The target is the head-tail adaptor protein from Clostridia.

Target sequence: MDISALNSRITIQKSNSVCDEVGNYTLRWEDYFSCYATISNASGGEDEKGDVAENESLSFTVRYCKKAVGVNSTEYRISFNNKTYNIKYVDLMGFKKKSIKFKAELVV

Starting minibinder sequence: SRKERLISILKREFLKAVKKKISKKKAEKIFNEAVKIAKSKYSSAIQIANGIYFNLADLLEEEGIDIDLSEYMDVDAIILAN

Modelled complex:
Amino acid sequence: MDISALNSRITIQKSNSVCDEVGNYTLRWEDYFSCYATISNASGGEDEKGDVAENESLSFTVRYCKKAVGVNSTEYRISFNNKTYNIKYVDLMGFKKKSIKFKAELVV
Amino acid sequence: SRKERLISILKREFLKAVKKKISKKKAEKIFNEAVKIAKSKYSSAIQIANGIYFNLADLLEEEGIDIDLSEYMDVDAIILAN
Repeated sequence: MDISALNSRITIQKSNSVCDEVGNYTLRWEDYFSCYATISNASGGEDEKGDVAENESLSFTVRYCKKAVGVNSTEYRISFNNKTYNIKYVDLMGFKKKSIKFKAELVV
Repeated sequence: SRKERLISILKREFLKAVKKKISKKKAEKIFNEAVKIAKSKYSSAIQIANGIYFNLADLLEEEGIDIDLSEYMDVDAIILAN
């Protein structure tokens, strides 16, 4: 995948705990920021394949920036093409301050 | 054209970013090479703008020039504004 493509728009969302009227805490997702990303779905060519889960795993490569550095797999997720992806892994791509890759799985 | 506008803005921001690190002549040479490579691969304004940015980072690394372009060049903001 050529990282220079960065031509797909994604939104990174951040979770917040919100107390409901019964005193229970519920998770609410709010837009954190949007950016351009290179999207790879070639992960299906590397593992057991034939499993639908491989086609539902995407890698999102974004430009390094201050907001993207703060993204982690527990408090953030990605919205793309009206679908939601849970971040499973954050890869700093070896050479720091150039790009960041988010490996994510589709939320059903 | 949007393409030429983005290239012009990126050039200005790049020259400012590296002003204290390399001469203007060398910076322009690096920038022109980054543009040449991007235009050889892409035709859309957005892809060319992104391509220039990453080519600059690669070329600077090859020259041993230590600078964090992300502090000086917010390419996503430049694309959105133009």

All structures and binding effects described here are computed predictions, not measurements.

What happens when the binder's third helix changes from F to D at position 54?

Prediction: The substitution is predicted to be harmful. F54 rests against the target's I3, L6, R63 and K98, whereas the aspartate variant cannot be placed reliably. A small, charged group is probably a poor replacement for a ring covering hydrophobic side chains. The starting design remains the template, the best design so far, on which each round builds.

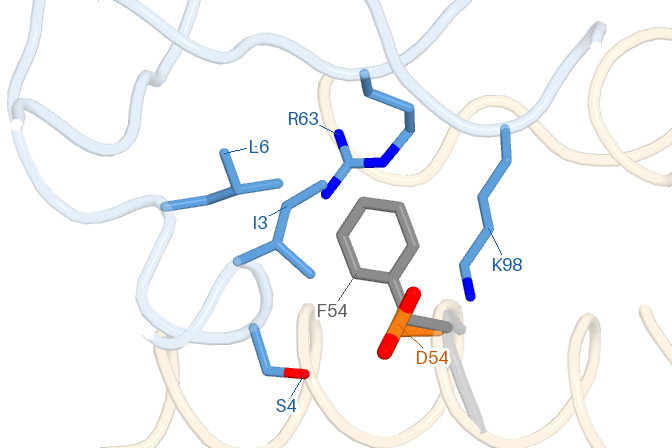
F (gray) to D (orange) at position 54, overlaid on the template's pose, with target I3, S4, L6, R63 and K98 in blue. The close-ups each come from a single predicted structure, whose polar contacts are dashed; the text goes by what most predictions agree on, which may be fewer bonds.

What about N to I at position 50, one turn earlier?

Prediction: Binding is expected to be weaker. N50 lies against target S4 and L6 and hydrogen bonds to the L6 backbone and to R63. Isoleucine's side chain cannot form such bonds, which may be why its variant has no clear binding arrangement. N50 stays.

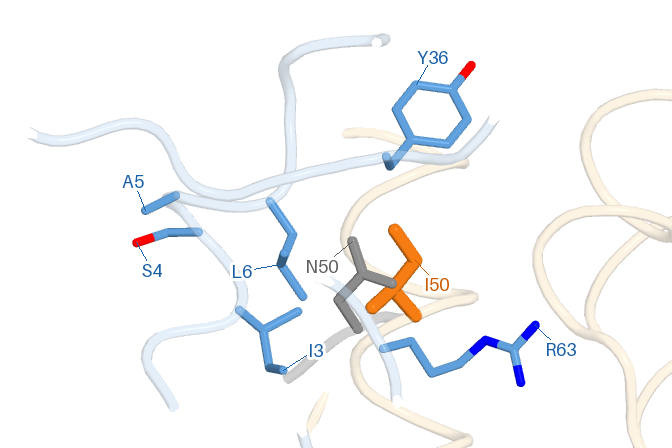
N to I at position 50, near target S4, L6 and R63.

How does Y to A at position 53, in the same helix, fare?

Prediction: This is predicted to be deleterious. The tyrosine leans on target R63, and aromatic rings pair well with arginine's flat, charged end. Alanine offers only a methyl group, and the binder's placement becomes uncertain. The template stands.

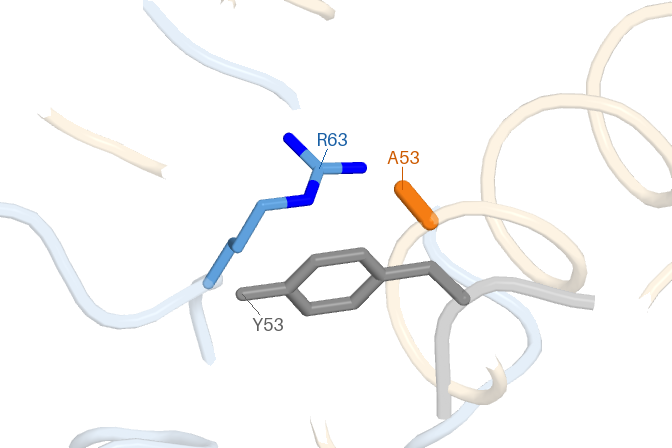
Y to A at position 53, beside target R63.

Does I to V at position 46, also in helix 3, change anything?

Prediction: The effect is predicted to be neutral, so isoleucine stays. I46 only grazes target L6 and Y36, while valine settles against Y36. Binder L80 gains contact with target S34, but binder Y42 loses its hydrogen bond to target D2, and these shifts may cancel.

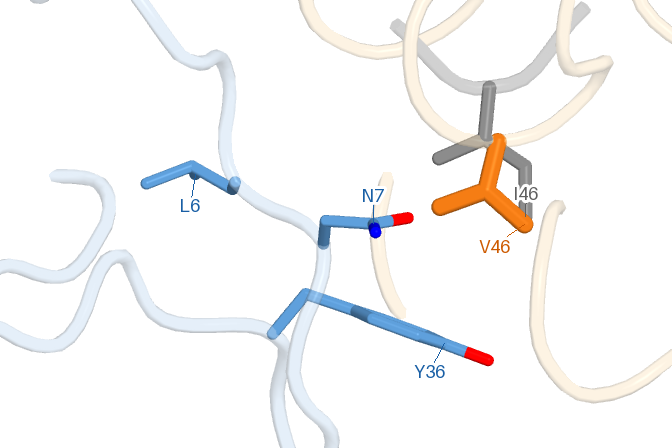
I to V at position 46, with target L6, N7 and Y36.

What follows from D to T at position 76, in helix 4?

Prediction: Modelled binding is weaker. D76 forms a salt bridge with target R63 and a hydrogen bond to the backbone of target Y36. With threonine no dependable complex emerges, plausibly because it lacks aspartate's charge and reach. D76 is retained.

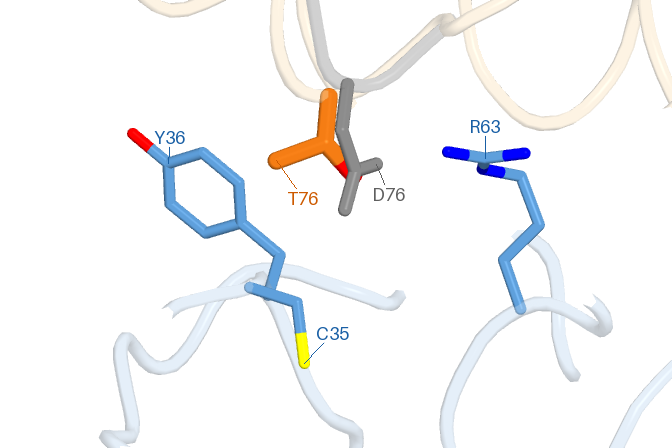
D to T at position 76, with target C35, Y36 and R63.

And what of I to L at position 46?

Prediction: The substitution is predicted to be strongly beneficial and enters the template. Where isoleucine brushes target L6 and Y36, leucine sits against target N7. Binder N50 also trades its hydrogen bond to the target's L6 backbone for one to the S4 backbone. Since leucine matches isoleucine in size, and valine makes little difference, branching farther from the backbone may be what improves the fit.

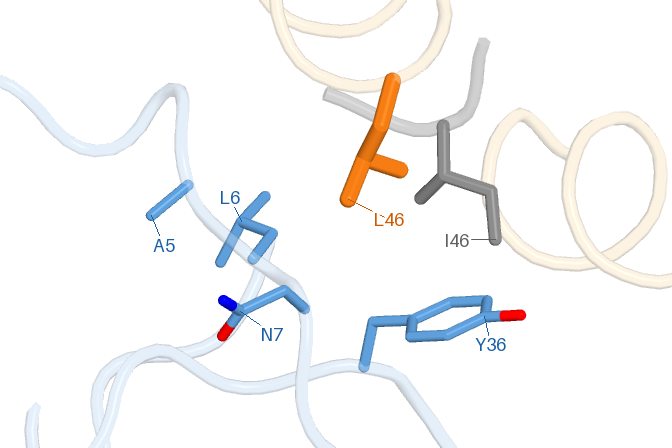
I to L at position 46, with target A5, L6, N7 and Y36.

Suppose a round combines S to D at position 44, G to A at position 51 and A to L at position 57. What then?

Prediction: Together they are predicted to be helpful, and all are carried forward. Loop position 44 makes no lasting target contact either way, and position 51 still just skims target S4. In helix 3, L57 reaches target K98 as alanine does not, and binder E61 gains a salt bridge to that lysine, although binder Y42 loses its hydrogen bond to target D2. Alanine at 51 may also steady the helix, but no single substitution can take the credit.

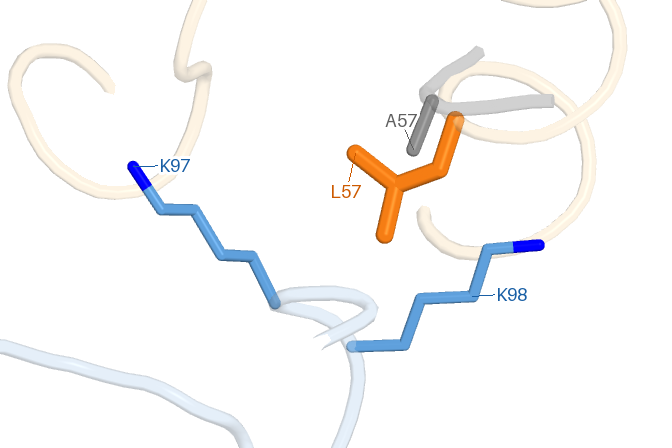
A to L at position 57, near target K97 and K98.

What comes of Y to R at position 42, S to V at position 70 and I to D at position 79?

Prediction: Computed binding is much weaker, and none is kept. In the template, loop residues Y42 and S70 meet target S4 and Y64 respectively, and I79 in helix 4 meets target Y36. The variant has no trustworthy placement. Putting a charge against Y36 could be costly, but the effects cannot be separated.

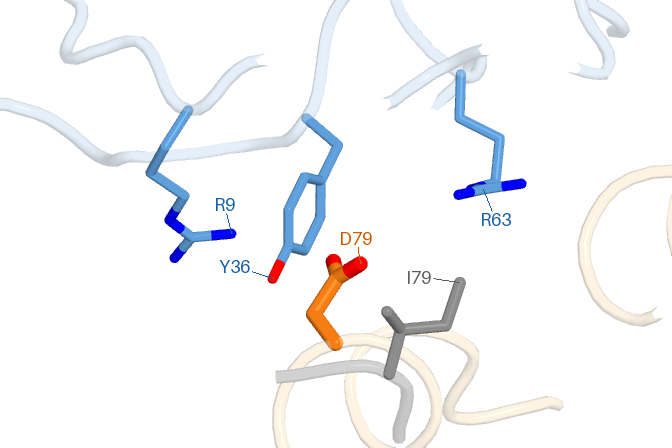
I to D at position 79, overlaid on the template's pose, with target R9, Y36 and R63.

How about D to E at position 58, E to D at position 61 and V to F at position 75?

Prediction: The set is predicted to be very harmful and is dropped. In helix 3, E58 preserves the salt bridge to target K98, but the shorter D61 loses its own. In helix 4, F75 touches target R63 as valine does. Binder N50 also loses a hydrogen bond to the target's A5 backbone, so the binder may be shifting, though the cause is unclear.

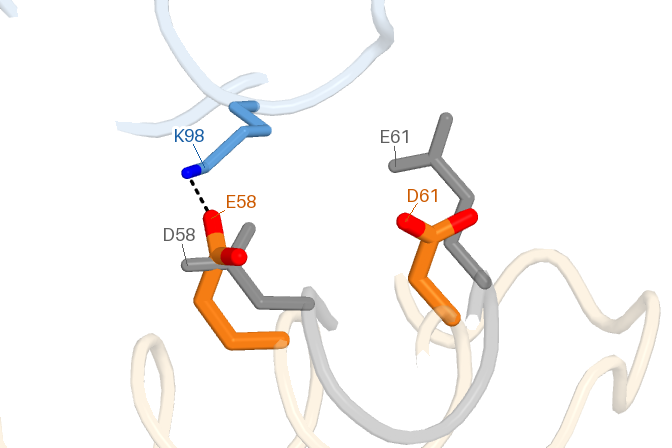
D to E at position 58 and E to D at position 61, with target K98.

What does N to G at position 50 do?

Prediction: It is predicted to be severely deleterious. The template's N50 hydrogen bonds to target R63 and the backbone of S4 and A5, while glycine scarcely reaches R63. Gains elsewhere, including a salt bridge from binder D68 to target K97, do not compensate. As with isoleucine, the missing amide is the likely reason. N50 remains.

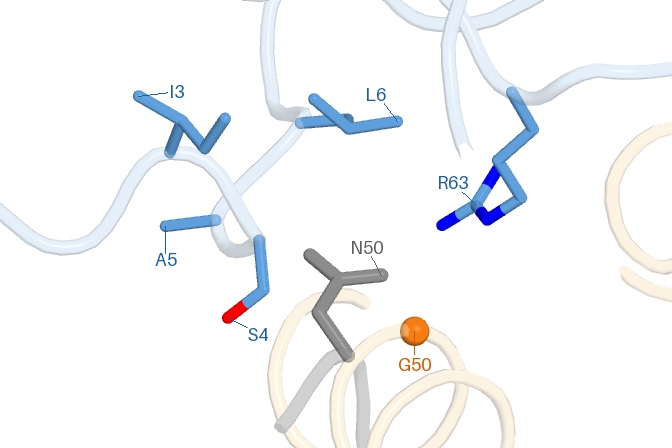
N to G at position 50, with target S4, A5, L6 and R63.

Where does Q to L at position 47, in helix 3, lead?

Prediction: Binding is expected to be stronger, and this becomes the template. Glutamine lightly touches target S4, and leucine is similarly marginal against S4, A5 and N7. Binder Y42 regains its hydrogen bond to target D2, and binder L46 and F54 add contacts with target Y36 and S4 respectively. However, binder L57 and E61 let go of target K98, and N50 loses its bond to the target's A5 backbone. These mixed changes do not clearly explain the gain.

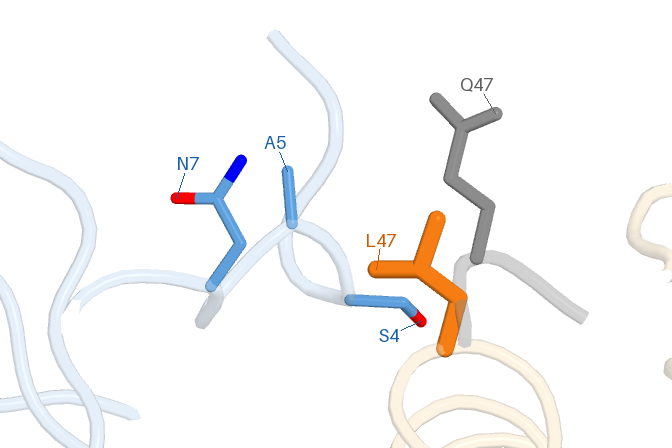
Q to L at position 47, with target S4, A5 and N7.

What is the effect of Y to S at position 53?

Prediction: Modelled binding is far weaker, so tyrosine stays. Serine hydrogen bonds to target R63 instead of lying against it, and binder F54 loses contact with target K98. A hydrogen bond apparently cannot replace the ring's broad surface.

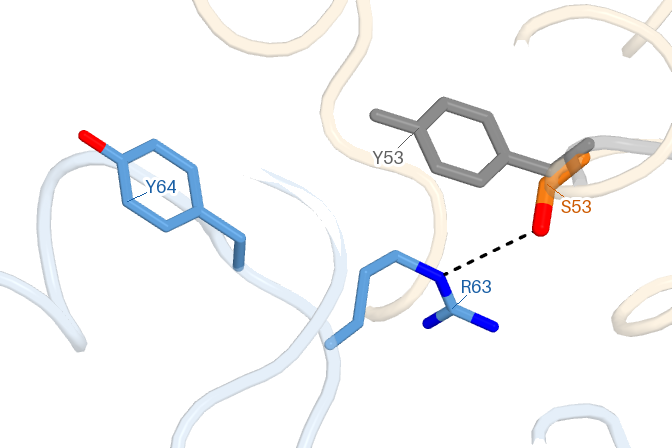
Y to S at position 53, with target R63 and Y64.

How does the design respond to D to R at position 76?

Prediction: The substitution is predicted to be highly harmful and is set aside. Aspartate touches target C35 and bonds with the Y36 backbone and R63, while the arginine variant finds no convincing fit. A long, positive side chain probably crowds this site and repels R63.

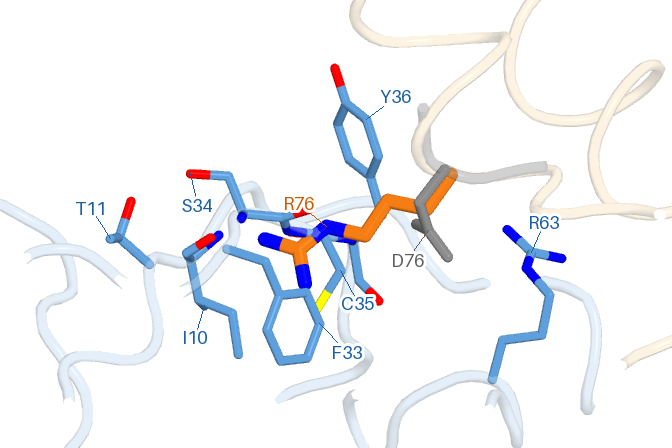
D to R at position 76, overlaid on the template's pose, with target S34, C35, Y36 and R63.

What if a round joins Y to T at position 42, D to N at position 76 and I to V at position 79?

Prediction: Binding is computed to be much weaker, and the template is unchanged. The original residues engage target D2, S4, C35, Y36 and R63, but the variant's contacts cannot be assigned with confidence. Losing the charge at 76 would fit the earlier rounds, although the smaller side chains at 42 and 79 may contribute.

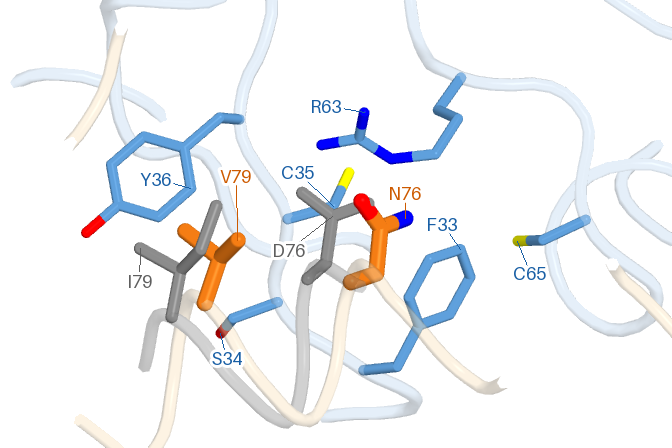
D to N at position 76 and I to V at position 79, overlaid on the template's pose, with target C35, Y36 and R63.

What should we expect from Y to W at position 53?

Prediction: This is predicted to be deleterious, and Y53 is kept. Both rings lie against target R63, so the contacts alone give no explanation. Taken with alanine and serine, the result suggests that tyrosine's particular size and shape matter.

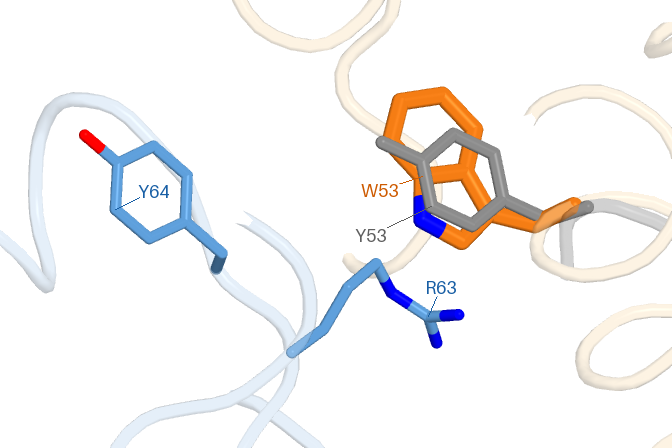
Y to W at position 53, with target R63 and Y64.

How does D to I at position 58 turn out?

Prediction: Expected binding is weaker, so D58 stays. Aspartate forms a salt bridge with target K98, while isoleucine makes no persistent target contact. The lost charge pairing is the likely cost.

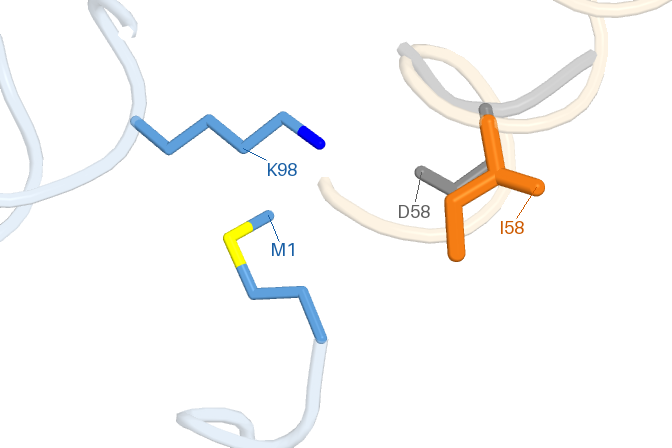
D to I at position 58, with target M1 and K98.

The best design overall carries S to D at position 44, I to L at position 46, Q to L at position 47, G to A at position 51 and A to L at position 57. Its predicted binding is much stronger than the starting design's, and its interface is modelled with confidence.

Final sequence: SRKERLISILKREFLKAVKKKISKKKAEKIFNEAVKIAKSKYSDALLIANAIYFNLLDLLEEEGIDIDLSEYMDVDAIILAN

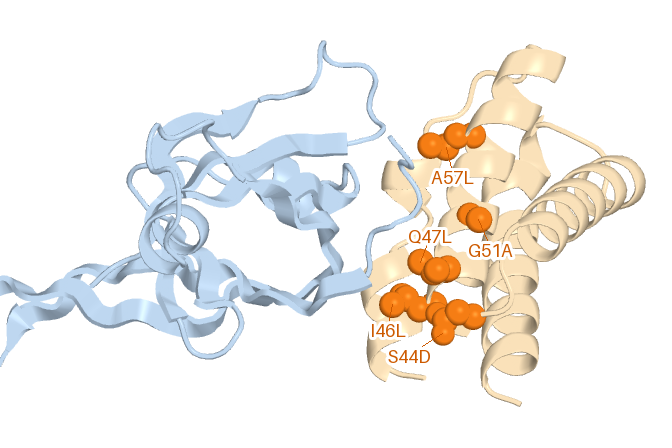
The final complex, with the target in pale blue, the binder in pale orange and side chains that differ from the start as orange spheres.

What, then, does this target want from a binder? The predictions favor surrounding target R63 with asparagine at 50, tyrosine at 53 and aspartate at 76, with N50 and D76 also bonding to the target's backbone. They favor phenylalanine at 54 over target I3 and L6, leucine at 46 against target N7 and Y36, and a negative charge at 58 beside target K98. Leucine is also preferred at 47, for less obvious reasons. D44, A51 and L57 are supported only as a group, while Y42, S70, V75 and I79 touch the target but are never changed alone. The predictions disfavor removing the amide at 50, shrinking or enlarging the ring at 53, placing an acid at 54, and giving up the negative charge at 58 or 76.